Fitting a nanobody to a putative pterin-4-alpha-carbinolamine dehydratase

A phenylalanine stands out among the smaller and charged side chains on one face of the target, a putative pterin-4-alpha-carbinolamine dehydratase, where strands lie beside a stretch of loop. Every structure and effect described here comes from comparing computed models, and none is measured.

Target: MSHKLTGSARETALAGLPGWTDVPGRNAMTKSFKFADFNAAFGFMTRVALAAEKANHHPEWFNVYNRVEVILSTHDSGGVTDKDIALAQFMESVSGG

Starting nanobody: QVQLVESGGGLVQAGGSLRLSCAASGFTVSEATMGWYRQAPGKEREFVAAILGIIGSIYYADSVKGRFTISRDNAKNTVYLQMNSLKPEDTAVYYCAVKLYDDPGGKYAKEYWGQGTQVTVSS

Modelled complex:
Amino acid sequence: MSHKLTGSARETALAGLPGWTDVPGRNAMTKSFKFADFNAAFGFMTRVALAAEKANHHPEWFNVYNRVEVILSTHDSGGVTDKDIALAQFMESVSGG
Amino acid sequence: QVQLVESGGGLVQAGGSLRLSCAASGFTVSEATMGWYRQAPGKEREFVAAILGIIGSIYYADSVKGRFTISRDNAKNTVYLQMNSLKPEDTAVYYCAVKLYDDPGGKYAKEYWGQGTQVTVSS
């Protein structure tokens, strides 16, 4: 039911998400997170995983030690939707703590 | 100081190959999102290929899929674009670019560009 964000709606949504950028060549958004150590990175991923499962909307992501690289897109819609924006906003809310 | 220096351009016949290099300094290519873009005379700059961060996911423009390959050599801090089966339509100035999080807290991605290298494909 989510439809893709395009044009000014997409620009506005990304402007509210510092550090998130379009993936070149794909309708997706991405951010690299860096934490103090593995415990902080894994704690971030654990909190995000619970939120993702509750929303039934999950990130494409990769972790090496203190780094978490995230790609968000809504596969059924072929691109970035409000579901991706909401999950990115949640990631921002827990990435500092 | 971030620097990107492209090289490897030149004149080549249609069907030929060229390998472009983007030597980077001031950051580590294995941790950055890097891409190749091109601009033909009178046209807007267009995306060609990208390799993302530590994951290293690779994306191509539809017009170059199957013909171009992006790669990186972390030891040389260099990104490459192997261009095969070149067509006159590939004629352009090719630019290397990087997005970096160089502010405290990683809130803003900033783009840095090289000066470009000319590729001319004759028929």

Numbering runs sequentially along each chain, without an antibody scheme. All mutations are in the nanobody, and each mutant is compared with the working design, the best one so far.

Problem: The starting nanobody has no reliable pose, so Ala109 in CDR3 has no assignable partner. What does Ala109→Ile do?

Solution: Predicted binding is stronger, and this becomes the working design. Ile109 rests against target Gly19 and Thr21, its branched side chain probably giving that loop a surface to settle on.

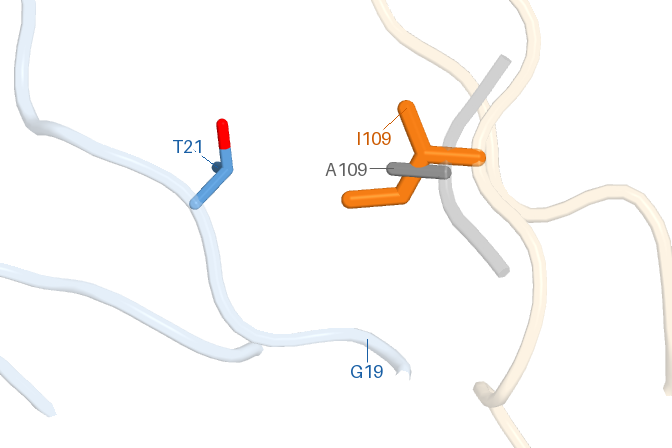
Ala109→Ile beside target Gly19 and Thr21, with the old side chain gray, the new one orange and target residues blue. The close-ups each come from a single predicted structure, whose polar contacts are dashed; the description keeps to bonds found in a majority of the models.

Problem: Tyr101 in CDR3 lies against target Gly19 and Ser32 and hydrogen-bonds to their backbones. How does Tyr101→Trp fare?

Solution: It is predicted to be strongly deleterious. No dependable pose remains, perhaps because the larger ring, lacking a hydroxyl, fits poorly in this setting.

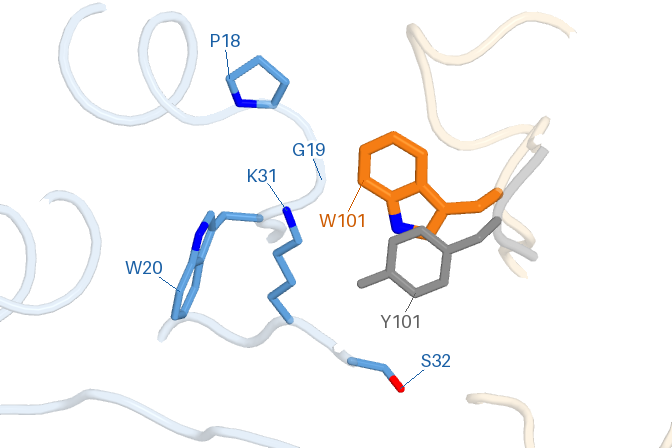
Tyr101→Trp laid onto the earlier design's pose, near target Gly19, Lys31 and Ser32.

Problem: What if Tyr101→Gly removes the side chain that reaches target Gly19 and Ser32?

Solution: Predicted binding is much weaker, again with no settled pose. At this stage the design seems to depend on the tyrosine, though glycine may also loosen CDR3.

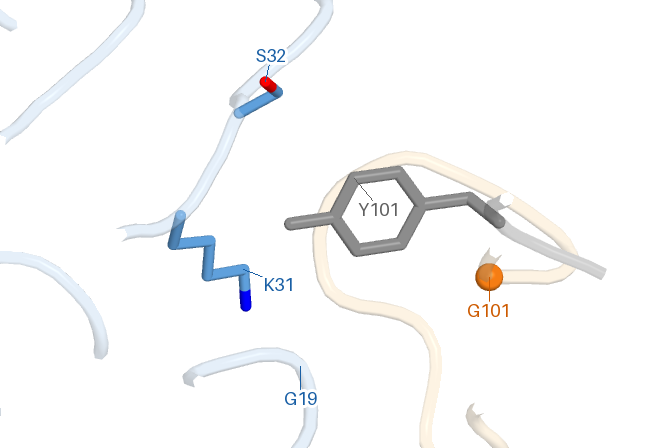
Tyr101→Gly near target Gly19, Lys31 and Ser32.

Problem: Ile55 in CDR2 touches target Phe62 and Glu69, and its backbone hydrogen-bonds to Glu69. What follows from Ile55→Arg?

Solution: Predicted binding is much stronger, and the mutation is kept. Arg55 retains the Phe62 contact and the backbone bond but no longer packs against Glu69. No salt bridge appears, so the contacts leave the gain unexplained.

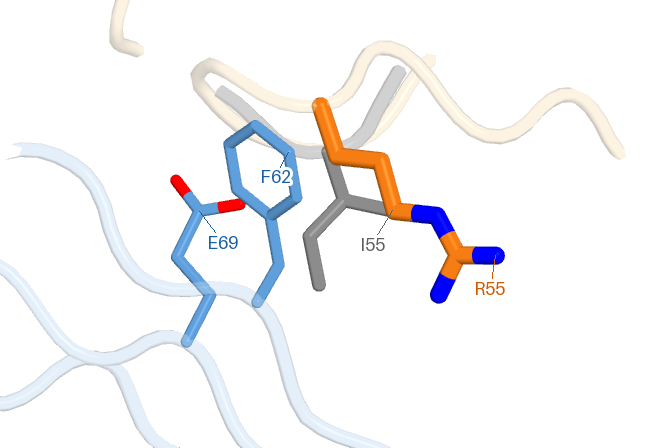
Ile55→Arg beside target Phe62 and Glu69.

Problem: With Arg55 in place, Tyr101 still bonds to target Gly19 and Ser32. What does Tyr101→Trp do now?

Solution: The change is predicted to be strongly deleterious. Trp101 meets target Pro18, Gly19 and Lys31 but makes neither hydrogen bond. Nanobody Thr33 gains a contact with target Pro24, while nanobody Lys99, Gly106 and Lys107 lose hydrogen bonds, suggesting that the ring displaces CDR3 here.

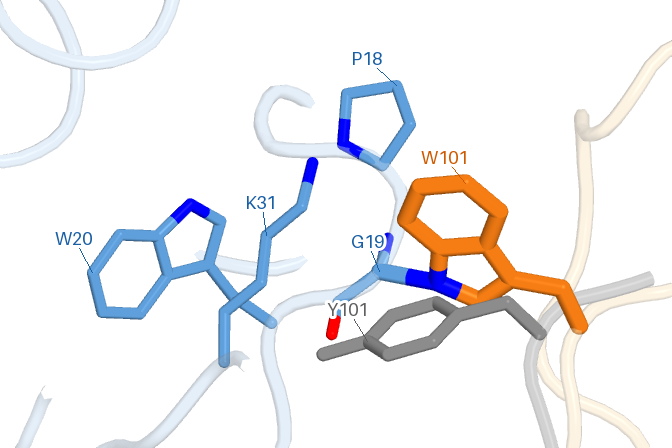
Tyr101→Trp, with the old binder laid onto the new pose, near target Pro18, Gly19 and Lys31.

Problem: How does Tyr101→Ser, with a hydroxyl but no ring, compare at target Gly19 and Ser32?

Solution: It is predicted to be neutral and is not kept. Ser101 makes no lasting contact, nanobody Lys99 loses its bond to target Thr21, and the backbone bond to target Lys31 passes from nanobody Gly106 to Gly105. The tyrosine's contacts thus appear dispensable in this background.

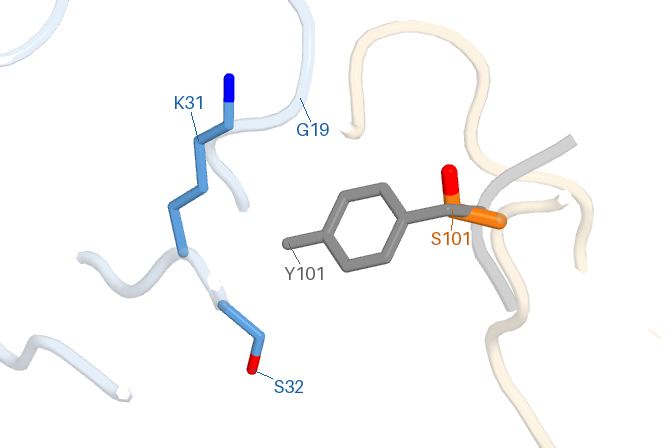
Tyr101→Ser near target Gly19, Lys31 and Ser32.

Problem: Ile109 covers target Gly19 and Thr21. What is the effect of Ile109→Tyr?

Solution: Much weaker binding is predicted. Tyr109 reaches only Thr21, and nanobody Ile54, Lys99 and Tyr101 lose contacts with target Phe62, Thr21 and Ser32 respectively. The ring is probably too bulky and shifts the whole nanobody.

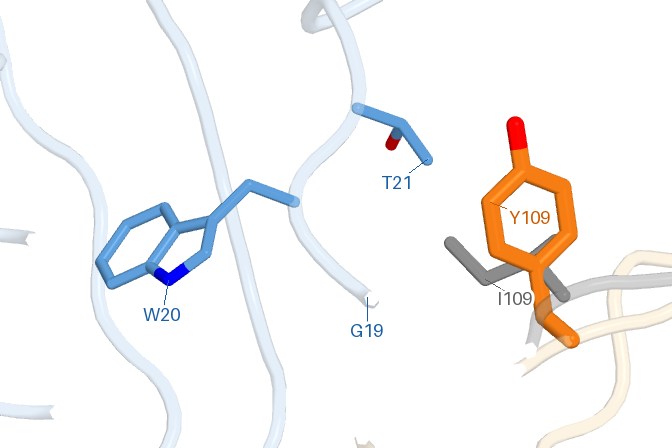
Ile109→Tyr beside target Gly19, Trp20 and Thr21.

Problem: What does the reversion Ile109→Ala do at target Gly19 and Thr21?

Solution: Predicted binding is weaker. Alanine only grazes both residues, and nanobody Gly106 loses its bond to target Lys31. New contacts from nanobody Lys99 and Tyr101 apparently do not compensate, so a medium-sized side chain seems to fit best.

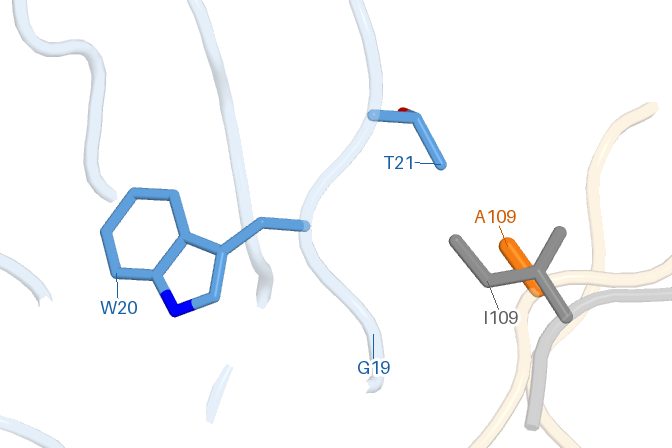
Ile109→Ala beside target Gly19, Trp20 and Thr21.

Problem: Ile54 in CDR2 leans on target Phe62 and Arg67, with a backbone hydrogen bond to Glu69. What comes of Ile54→Gly?

Solution: It is predicted to be deleterious. Gly54 merely brushes Glu69, although nanobody Thr33 and Leu52 pick up contacts elsewhere. The isoleucine likely both covers the target's strands and steadies its own backbone for bonding.

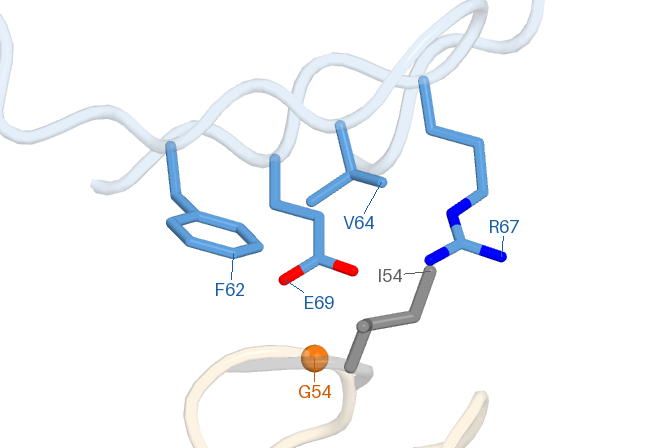
Ile54→Gly near target Phe62, Val64, Arg67 and Glu69.

Problem: Gly53 in CDR2 scarcely reaches target Glu69. What does Gly53→Leu change?

Solution: Predicted binding is about the same, and glycine stays. Leu53 meets target Ser32 and Glu69, and nanobody Ile54 gains target Val64, but nanobody Lys99 loses its bond to target Thr21. These changes may cancel.

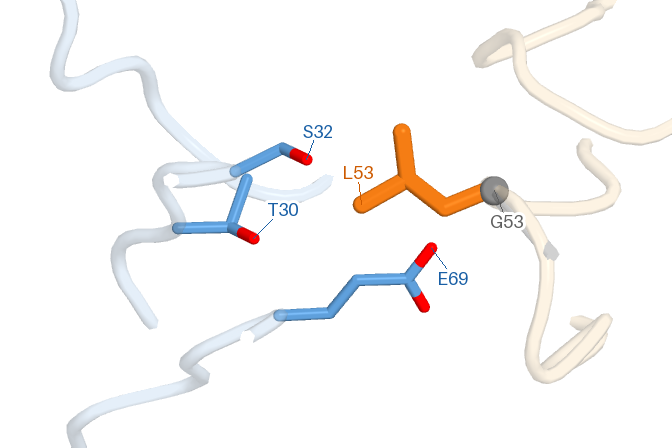
Gly53→Leu near target Thr30, Ser32 and Glu69.

Problem: Thr33 in CDR1 has no consistent partner on the target. How does Thr33→Ile fare?

Solution: It is predicted to be beneficial and joins the working design. Ile33 and nanobody Leu52 both now touch target Pro24, whose nonpolar ring probably suits a longer hydrocarbon neighbor.

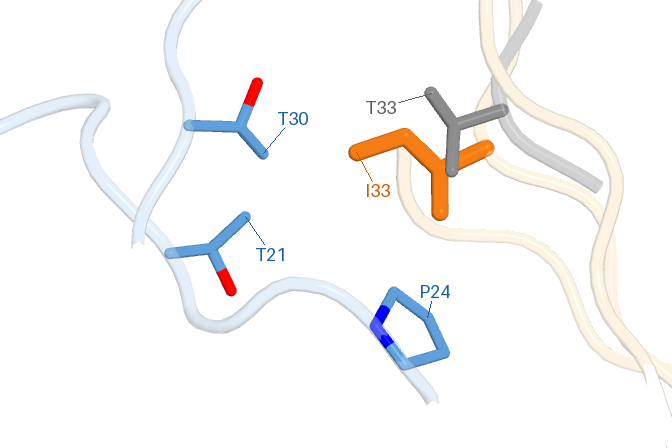
Thr33→Ile near target Thr21, Pro24 and Thr30.

Problem: Lys107 in CDR3 rests on target Pro18 and shares a backbone-to-backbone hydrogen bond with Gly19. Does Lys107→Arg matter?

Solution: The swap is predicted to be neutral, so lysine remains. Arginine keeps both contacts, as expected if they need only a backbone and a long aliphatic stem.

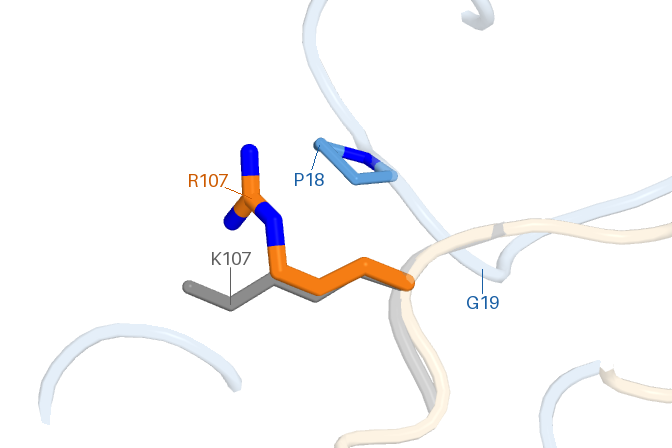
Lys107→Arg beside target Pro18 and Gly19.

Problem: Ser57 in CDR2 and Asp102 in CDR3 make no stable target contact, while Tyr101 bonds to target Gly19 and Ser32. What does Ser57→Pro + Tyr101→Trp + Asp102→Leu do?

Solution: Predicted binding is stronger, and all three are carried forward. Trp101 hydrogen-bonds to the target's Gly19 backbone and lies against Gly19, Lys31 and Ser32. Pro57 skims target Ile71, Leu102 has no steady partner, and nanobody Leu52 and Ile109 let go of target Pro24 and Gly19 respectively. The changed surroundings, now including Ile33, may let tryptophan fit, but no single mutation can be credited.

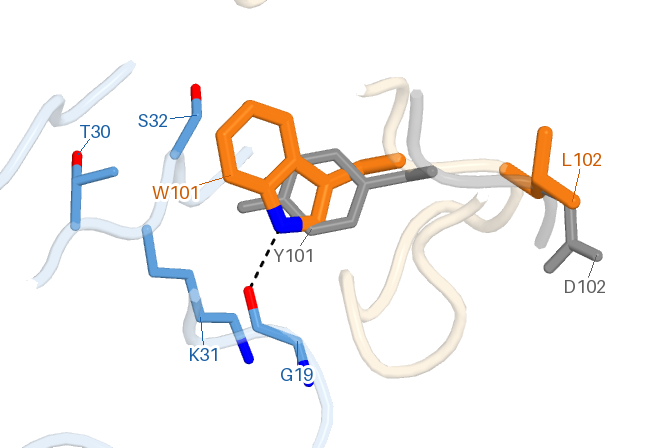
Tyr101→Trp + Asp102→Leu near target Gly19, Thr30, Lys31 and Ser32.

Problem: Tyr59 in CDR2 spans target Val23, Gly25 and Arg26 and hydrogen-bonds to Arg26. What about Tyr59→Lys?

Solution: Weaker binding is predicted. Lys59 touches only Gly25. It lacks the ring's broad face, and its positive charge is probably unwelcome beside Arg26.

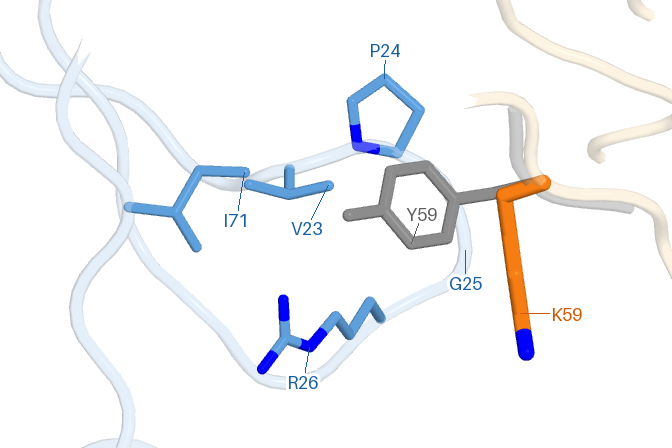
Tyr59→Lys near target Val23, Pro24, Gly25 and Arg26.

Problem: Arg55 contacts target Phe62 and bonds through its backbone to Glu69. How does Arg55→Tyr compare?

Solution: Predicted binding is essentially unchanged, and arginine stays. Tyr55 makes the same contacts, so positive charge seems unnecessary. Both residues offer a flat group that may suit Phe62 better than isoleucine does.

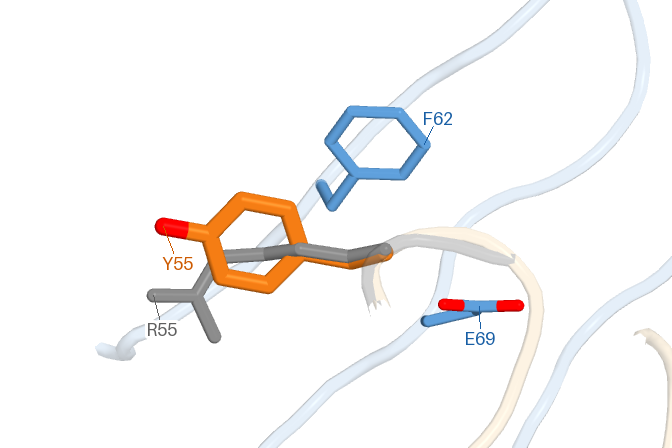
Arg55→Tyr beside target Phe62 and Glu69.

Problem: Leu52 in CDR2 touches target Val23. In CDR3, Pro104 grazes target Lys34 and the Gly106 backbone bonds to target Lys31. What results from Leu52→Phe + Pro104→Val + Gly106→Leu?

Solution: The set is predicted to be strongly deleterious. Val104 has no lasting contact, yet Phe52 adds target Ile71, and Leu106 keeps its bond while adding target Phe33 and Lys34. The contacts do not explain the loss. Replacing proline and glycine may strain CDR3, but the mutations cannot be separated.

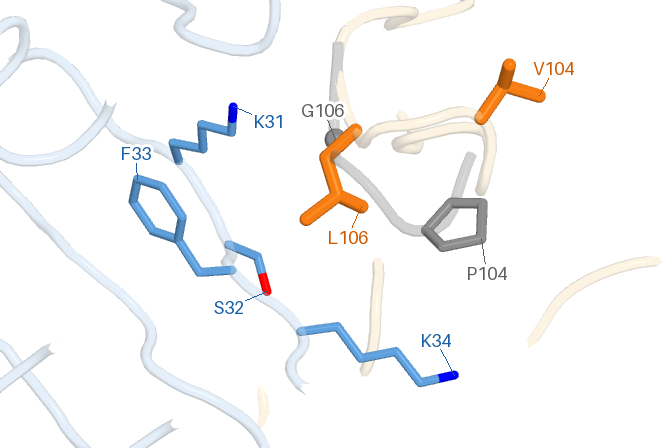
Gly106→Leu + Pro104→Val near target Lys31, Ser32, Phe33 and Lys34.

Problem: Leu52 sits against target Val23. What does Leu52→Ile do?

Solution: It is predicted to be neutral and is set aside. Ile52 only lightly touches target Val23 and Pro24, suggesting that close packing here matters little.

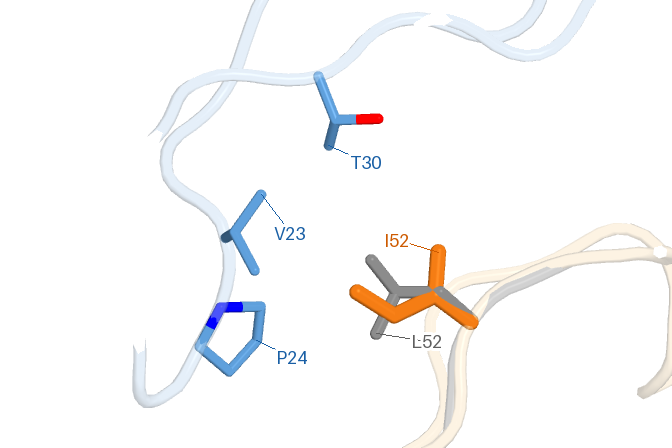
Leu52→Ile near target Val23, Pro24 and Thr30.

Problem: Glu31 in CDR1 forms a salt bridge with target Arg67, Tyr59 covers target Val23, Gly25 and Arg26, and Ile109 touches target Thr21. What is the effect of Glu31→Asp + Tyr59→Arg + Ile109→Thr?

Solution: Predicted binding is much weaker. Asp31 keeps the salt bridge, Arg59 touches only Arg26 and without a hydrogen bond, and Thr109 meets Gly19 instead of Thr21. Losing the tyrosine plausibly contributes, given the lysine result, but its share is unknown.

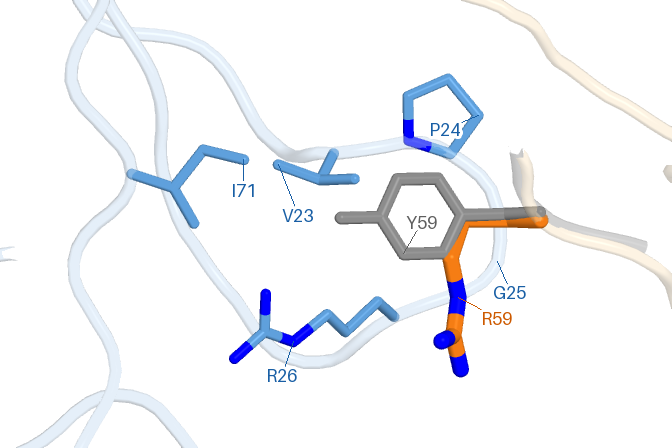
Tyr59→Arg near target Val23, Pro24, Gly25 and Arg26.

The best design overall carries Thr33→Ile + Ile55→Arg + Ser57→Pro + Tyr101→Trp + Asp102→Leu + Ala109→Ile. Its modelled interface is confident, and its predicted binding is much stronger than the starting nanobody's.

Final nanobody: QVQLVESGGGLVQAGGSLRLSCAASGFTVSEAIMGWYRQAPGKEREFVAAILGIRGPIYYADSVKGRFTISRDNAKNTVYLQMNSLKPEDTAVYYCAVKLWLDPGGKYIKEYWGQGTQVTVSS

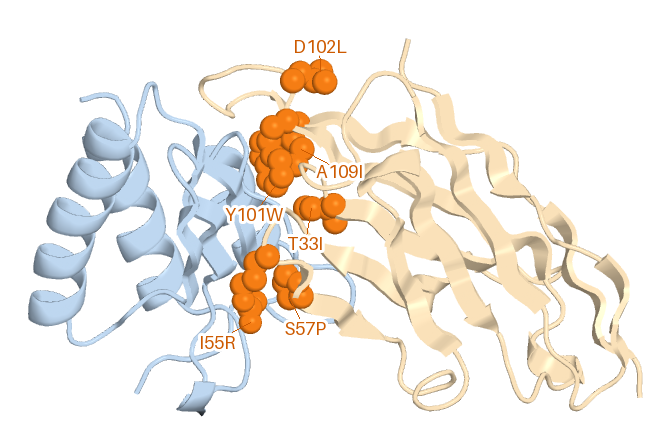
The final complex, with the target pale blue, the nanobody pale orange and side chains that differ from the start as orange spheres.

Along the target's loop, the predictions favor a medium branched side chain at nanobody position 109 against Thr21, isoleucine at 33 against Pro24, and tyrosine at 59 across Val23 to Arg26. Nanobody Phe47 and Ala50 also flank target Pro24. On the target's strands, they favor isoleucine at 54 and arginine or tyrosine at 55, both touching Phe62 and bonding through their backbones to Glu69, while an acidic residue at 31 pairs with target Arg67.

In the final model, nanobody Lys99 bonds to target Thr21, the backbones of nanobody Gly105 and Gly106 to target Lys31, and that of nanobody Lys107 to target Gly19. Position 101 depends on context, with tryptophan favored only alongside Ile33, Pro57 and Leu102. The predictions disfavor glycine at 54 or 101, alanine or tyrosine at 109, and a positive charge in place of Tyr59, and added contacts alone do not ensure stronger predicted binding.